# Tuning a minibinder against molybdopterin synthase

The binder covered a mostly helical surface on the catalytic subunit of molybdopterin synthase from Hippea, where leucines, an isoleucine and a proline lay among charged and polar side chains, beside a tyrosine-bearing loop. Every structure and binding effect described here was predicted by computation, not measured.

Target sequence: MFDLNNELKKIKEESNKGNLGMILVHNGVVRATSKNGKPIKQMIVSYDEKKLDELIERINALDYIEKSIIWINKGKLNIGDDIMYVIMAGNRRKDLLPLFEQTIETIKNEIVKEAEE

Starting binder, 65 residues: NKKERILLREEILYRMGGNKERYEKAVKLLIDKGWVEKKDGEPYITDKATMLDIIFYVDELRKEQ

Predicted complex (target, then binder):
Amino acid sequence: MFDLNNELKKIKEESNKGNLGMILVHNGVVRATSKNGKPIKQMIVSYDEKKLDELIERINALDYIEKSIIWINKGKLNIGDDIMYVIMAGNRRKDLLPLFEQTIETIKNEIVKEAEE
Amino acid sequence: NKKERILLREEILYRMGGNKERYEKAVKLLIDKGWVEKKDGEPYITDKATMLDIIFYVDELRKEQ
Repeated sequence: MFDLNNELKKIKEESNKGNLGMILVHNGVVRATSKNGKPIKQMIVSYDEKKLDELIERINALDYIEKSIIWINKGKLNIGDDIMYVIMAGNRRKDLLPLFEQTIETIKNEIVKEAEE
Repeated sequence: NKKERILLREEILYRMGGNKERYEKAVKLLIDKGWVEKKDGEPYITDKATMLDIIFYVDELRKEQ
């Protein structure tokens, strides 16, 4: 189980790069209905672990990033369950927001597979 | 909320410190890689790259100054 509050606390306590000016958090959650308005009973989530690790490494190598964490709840999920957390801690909003949005897009389009039932 | 749209030109220029010469050099390099093309003077991402690819590459160029 992912513990968001604990991870945020660790980021602040372990900060040592001088890049901590903000933290962005994305939490994907299983919706009750699909984009088409049809009910969803369950969602099956999988992801490419190698691609995810490589993405995390590339993000963490950026000089304005303090720490990034991406957690994906692989398996069979119920309505209201967490699908993922993307946490990006870094220096300035204008650097982070575009990276954050594109990171989430890449995760959804190239790394995670979601099957609704 | 309003849908925010980030023009590729504005993003590259910002990451190049607002410097027009550095911007033009970065765009030329991206065109040489096949990742960007110009239409009516405006840069567009080709199907050979994603916006994330552009961000990573331009951030590396930023370090060279």

The binder's third helix supplied most of the interface. Its M51, L52 and I55 gathered around target Q102, with I55 also reaching target P98 and L99, while its F56, D59, R62 and K63 met the loop. From the first helix, I6 and E11 rested on target P98, and Y14 and R15 hydrogen-bonded to target D95.

Each step made substitutions in the running best, initially this starting binder.

## Step 1: R15N + F56D

R15N + F56D greatly reduced predicted binding. Binder R15 had hydrogen-bonded to target Y64 and the backbone of target D95, while F56 had nestled against target L55, R58, I59 and L62. The variant could not be placed reliably. Asparagine may have lacked the reach, and aspartate probably suited the mostly hydrophobic patch poorly.

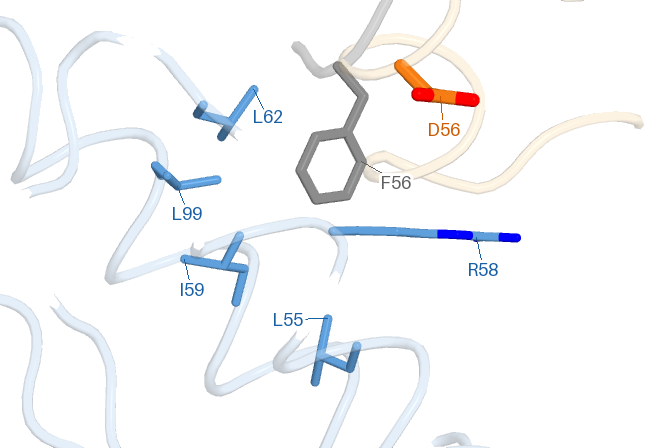
F56D is shown with the old side chain gray, the new one orange, and target L55, R58, I59, L62 and L99 blue. Only one of the repeated predictions is pictured each time, with dashes for its possible hydrogen bonds; some don't hold up in repeat predictions, and the text doesn't count them.

## Step 2: K28Q + V58A

Predicted binding was essentially unchanged by K28Q + V58A. Binder positions 28, in the second helix, and 58, in the third, made no consistent target contact before or after, which probably explained the tolerance. Neither substitution was kept.

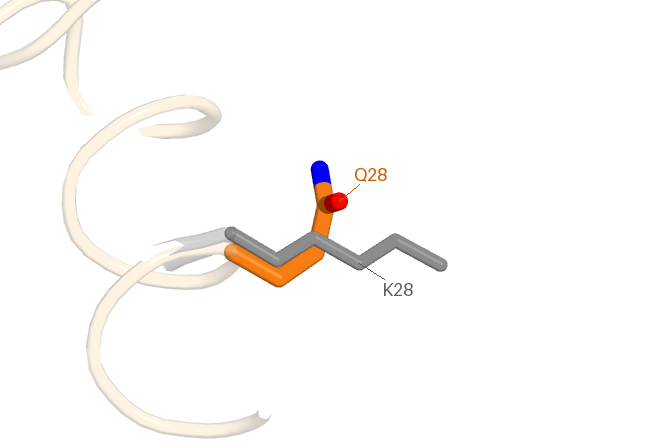
K28Q is shown with no target residue close enough to draw.

## Step 3: F56V + R62H

With F56V + R62H, computed binding went down. Binder R62 had formed salt bridges with target D63 and D95 and leaned on target Y64. No dependable arrangement emerged for the variant. Histidine, shorter and usually neutral, would struggle to replace those bridges, and valine, though hydrophobic, offers less surface than phenylalanine.

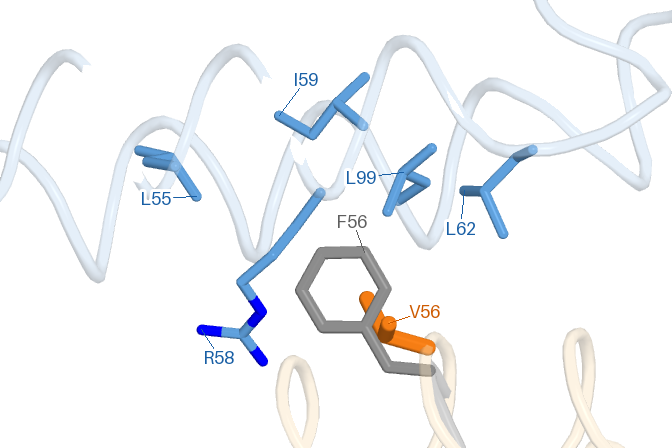
F56V appears beside target L55, R58, I59, L62 and L99.

## Step 4: D53N + F56N

The modelled interface deteriorated sharply with D53N + F56N. Binder D53, in the third helix, had only grazed target R58, so exchanging the well-packed F56 ring for a small polar amide seemed the likelier cause. The variant's placement was too uncertain to confirm this.

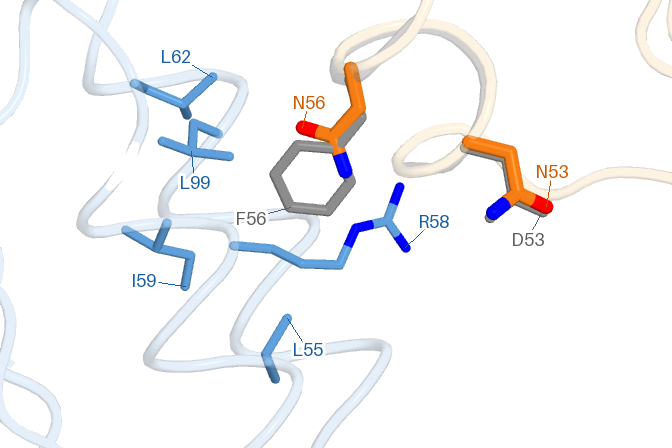
F56N and D53N are laid onto the earlier design's pose, near target L55, R58, I59 and L62.

## Step 5: L52Y + F56V

L52Y + F56V was predicted to diminish binding severely. Binder L52 had fitted against target Q102 and T106; the new contacts could not be established. Tyrosine may have crowded that site while valine underfilled the neighbouring one. Bulk added at one position need not compensate for bulk lost at another.

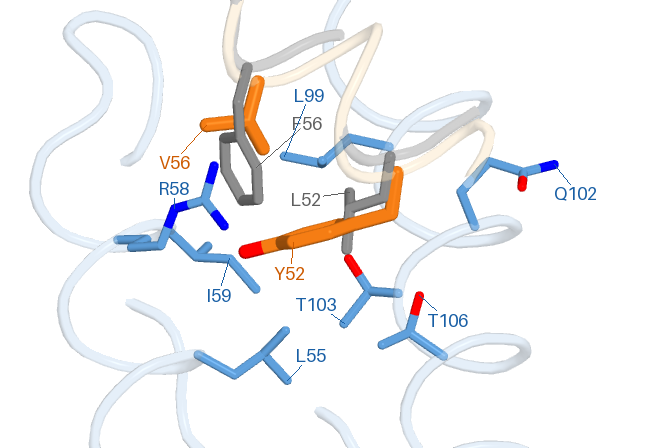
L52Y and F56V are shown with target L55, I59, L99, Q102 and T106.

## Step 6: E11D + L52K

Predicted binding was much weaker after E11D + L52K, and the binder had no well-defined position. Aspartate shortened the side chain that had touched target P98. Lysine brought a charge where leucine had met target Q102 and T106, and burying a charge without a partner is generally costly.

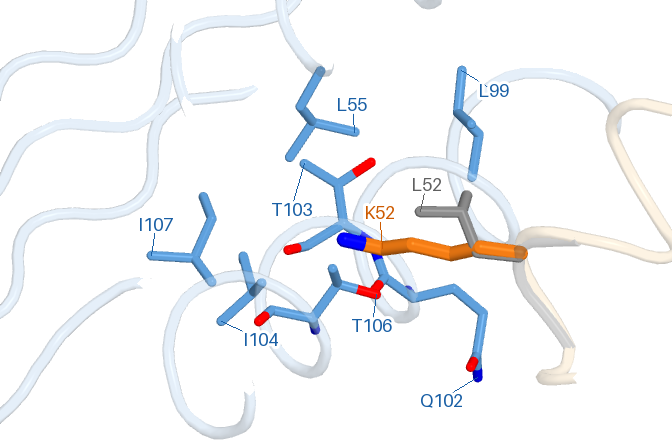
L52K is overlaid on the earlier design's pose, with target L99, Q102, T103 and T106.

## Step 7: R15I + D53E

R15I + D53E reduced predicted binding. The new contacts were uncertain, but isoleucine's side chain cannot make arginine's hydrogen bonds to target Y64 and D95. That loss plausibly mattered more than lengthening the binder's peripheral acid near target R58.

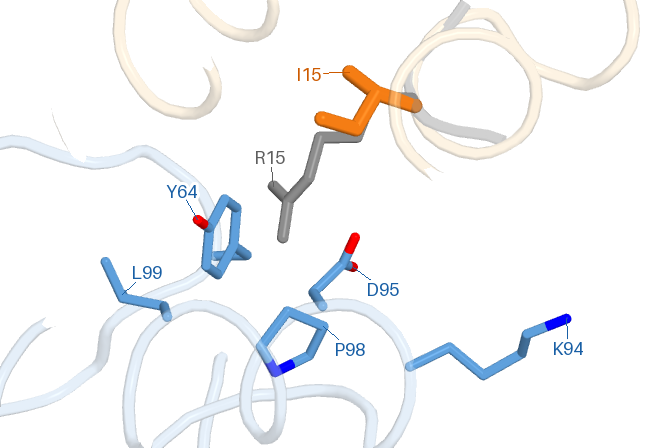
R15I is laid onto the earlier design's pose beside target Y64, K94, D95, P98 and L99.

## Step 8: F56H + R62G

Computed binding fell steeply with F56H + R62G, leaving no trustworthy model of the complex. Histidine offered the target's hydrophobic patch a smaller, more polar ring. Glycine removed the side chain that had bridged target D63 and D95, and may also have loosened the binder's third helix.

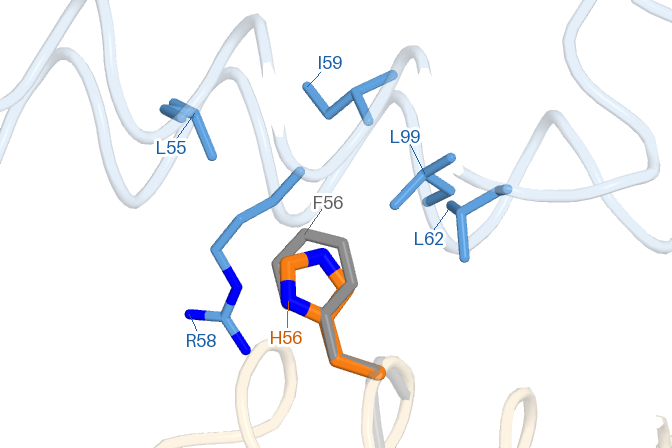
F56H is superimposed on the earlier design's pose among target L55, R58, I59, L62 and L99.

## Step 9: R15V + F56Q

R15V + F56Q made predicted binding far weaker. With the variant's position unresolved, chemistry suggested two mismatches: nonpolar valine where the target had offered hydrogen bonds, and polar glutamine where it had offered mostly hydrocarbon.

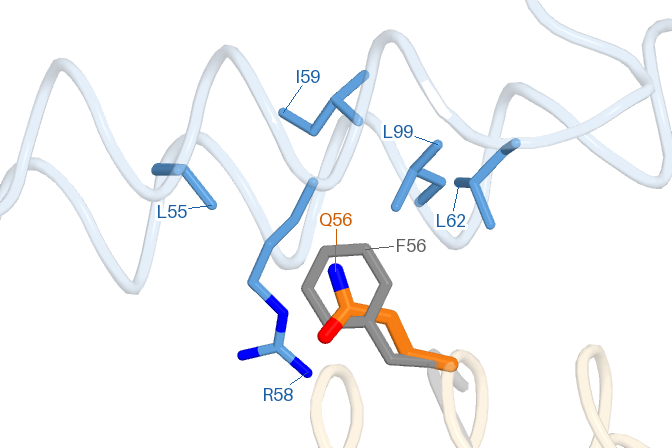
F56Q is set onto the earlier design's pose, facing target L55, R58, I59, L62 and L99.

## Step 10: R15L + D53N

The modelled interface deteriorated under R15L + D53N, and no reliable contacts could be assigned. Leucine generally suits a helix, but it could not replace the hydrogen bonds of binder R15. Neutralizing binder D53 may also have removed a weak attraction to target R58.

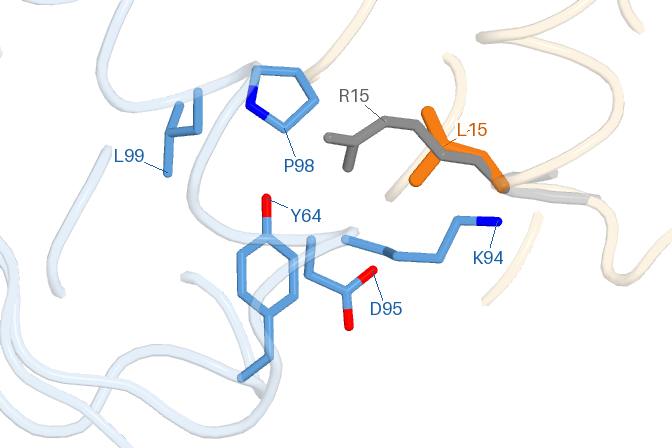
R15L is overlaid on the earlier design's pose near target Y64, K94, D95, P98 and L99.

## Step 11: R15Y + L52M

Predicted binding was greatly reduced by R15Y + L52M, so the starting binder remained the running best. How the variant would sit was unclear. Tyrosine lacks the charge and flexibility with which arginine had reached target Y64 and D95. Methionine seemed a milder change opposite target Q102 and T106, but its effect was not isolated.

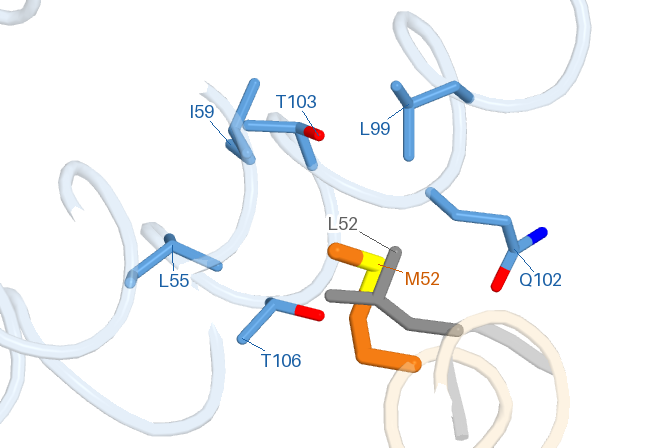
L52M appears with target L55, I59, L99, Q102, T103 and T106.

## Step 12: L7F + K63S

Predicted binding was improved by L7F + K63S, and this variant became the running best. Binder K63 had lain against target D63, which serine only brushed. Position 7, in the first helix, had no consistent contact as either residue. Elsewhere, binder E60 gained a salt bridge with target R58, and binder I6 lost its contact with target P98. A small resettling of the binder may have helped, though neither substitution could be credited alone.

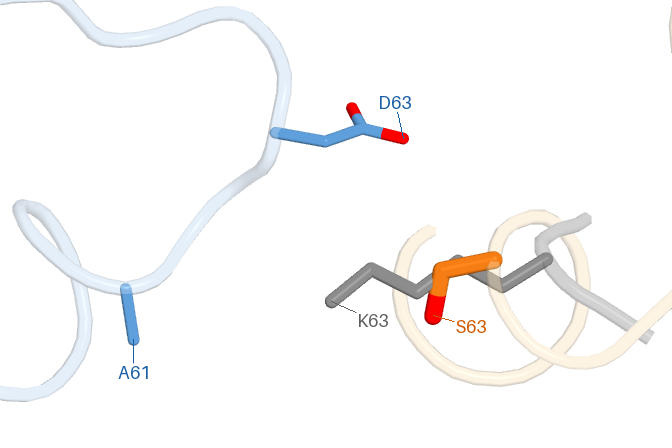
K63S is shown beside target A61 and D63.

## Step 13: E11Q + V58L

E11Q + V58L was predicted to boost binding, and both substitutions were carried forward. Binder Q11 preserved the contact with target P98 while shedding a charge, perhaps a better match for proline's nonpolar ring. Binder L58 made no lasting target contact, like the valine before it, but leucine generally favors helices more. The salt bridge from binder R62 to target D63 disappeared, so the contacts alone did not explain the gain.

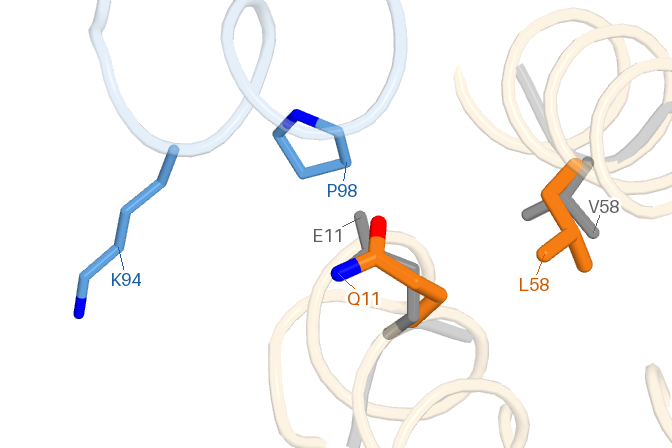
E11Q and V58L are shown with target K94 and P98.

## Step 14: E42L + D59S

With E42L + D59S, computed binding went down sharply, and the pair was dropped. Binder D59 had pressed against target L62 and Y64 and hydrogen-bonded to the tyrosine. Serine kept a hydrogen bond but lost the packing, suggesting that the bond alone was insufficient. Position 42, in the binder's second strand, had no regular contact either way, although an effect on folding remained possible.

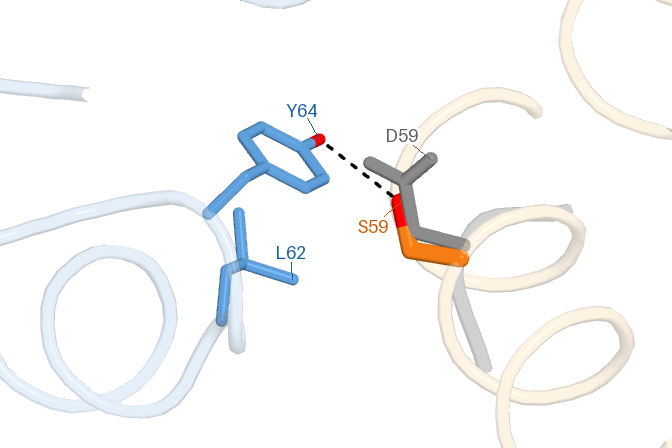
D59S appears next to target L62 and Y64.

## Step 15: R15K + D59Y

R15K + D59Y left predicted binding much weaker, and the running best stood. Both original binder residues had hydrogen-bonded to target Y64, whereas the variant found no convincing placement. Lysine kept the charge but not arginine's broad hydrogen-bonding group, and tyrosine may have been too bulky against the loop.

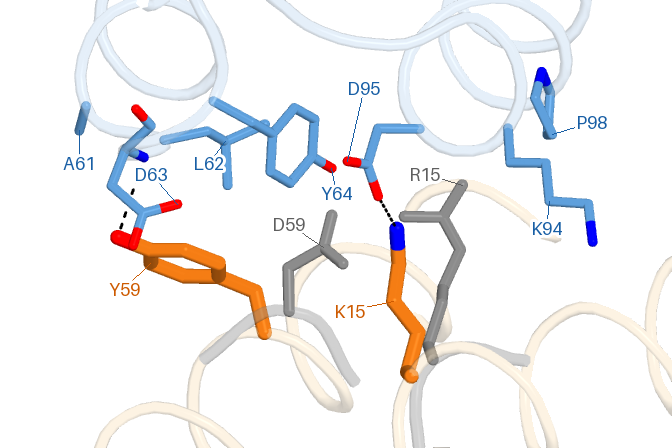
D59Y and R15K are shown with target L62, D63, Y64, D95 and P98.

## Step 16: I6E + E64Q

The modelled interface improved with I6E + E64Q, giving a new running best. Neither binder position, in the first and third helices respectively, held a consistent target contact before or after. The contacts therefore left this gain unexplained.

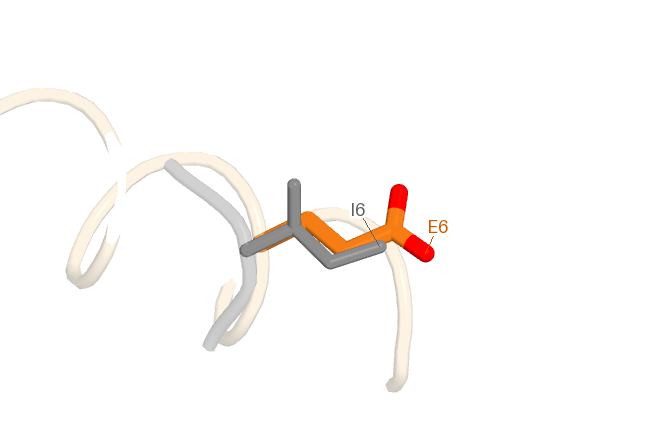
I6E is shown without target residues, none being near enough to draw.

## The resulting design

The design from step 16 was the best overall, with far stronger predicted binding than the start. It carried I6E + L7F + E11Q + V58L + K63S + E64Q.

Final binder: NKKEREFLREQILYRMGGNKERYEKAVKLLIDKGWVEKKDGEPYITDKATMLDIIFYLDELRSQQ

In its confidently modelled interface, binder F7 now joined Q11 against target P98. The salt bridge that binder E60 had gained was not among the final contacts, while the original central contacts persisted.

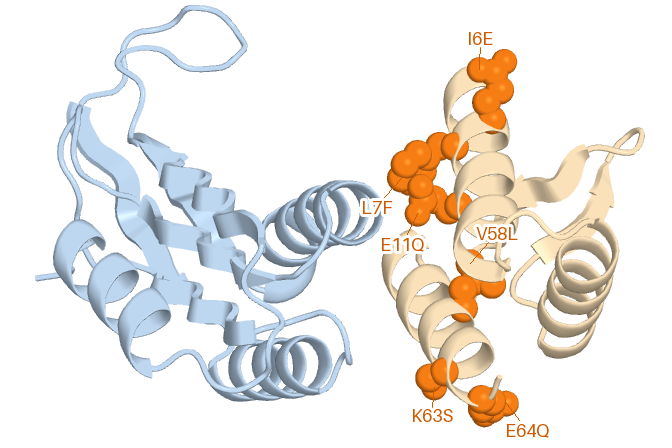
The final complex is shown with the target pale blue, the binder pale orange, and side chains that differ from the start as orange spheres.

## What this target wants from a binder

The predictions favored a hydrophobic face on the binder's third helix: F56 against target L55, R58, I59 and L62, I55 over target P98 and L99, and M51 and L52 by target Q102. Around it, they favored well-placed polar groups, with binder R15 and D59 hydrogen-bonding to target Y64, and binder Y14, R15 and R62 engaging target D95. Uncharged F7 and Q11 in the binder appeared to suit target P98.

The predictions argued against smaller or more polar residues at binder position 56, and against replacing its R15, L52, D59 or R62. Every variant that altered one of these had weaker predicted binding, although paired substitutions left individual contributions uncertain. The computed gains came from keeping that center intact and changing positions at the rim or outside the interface.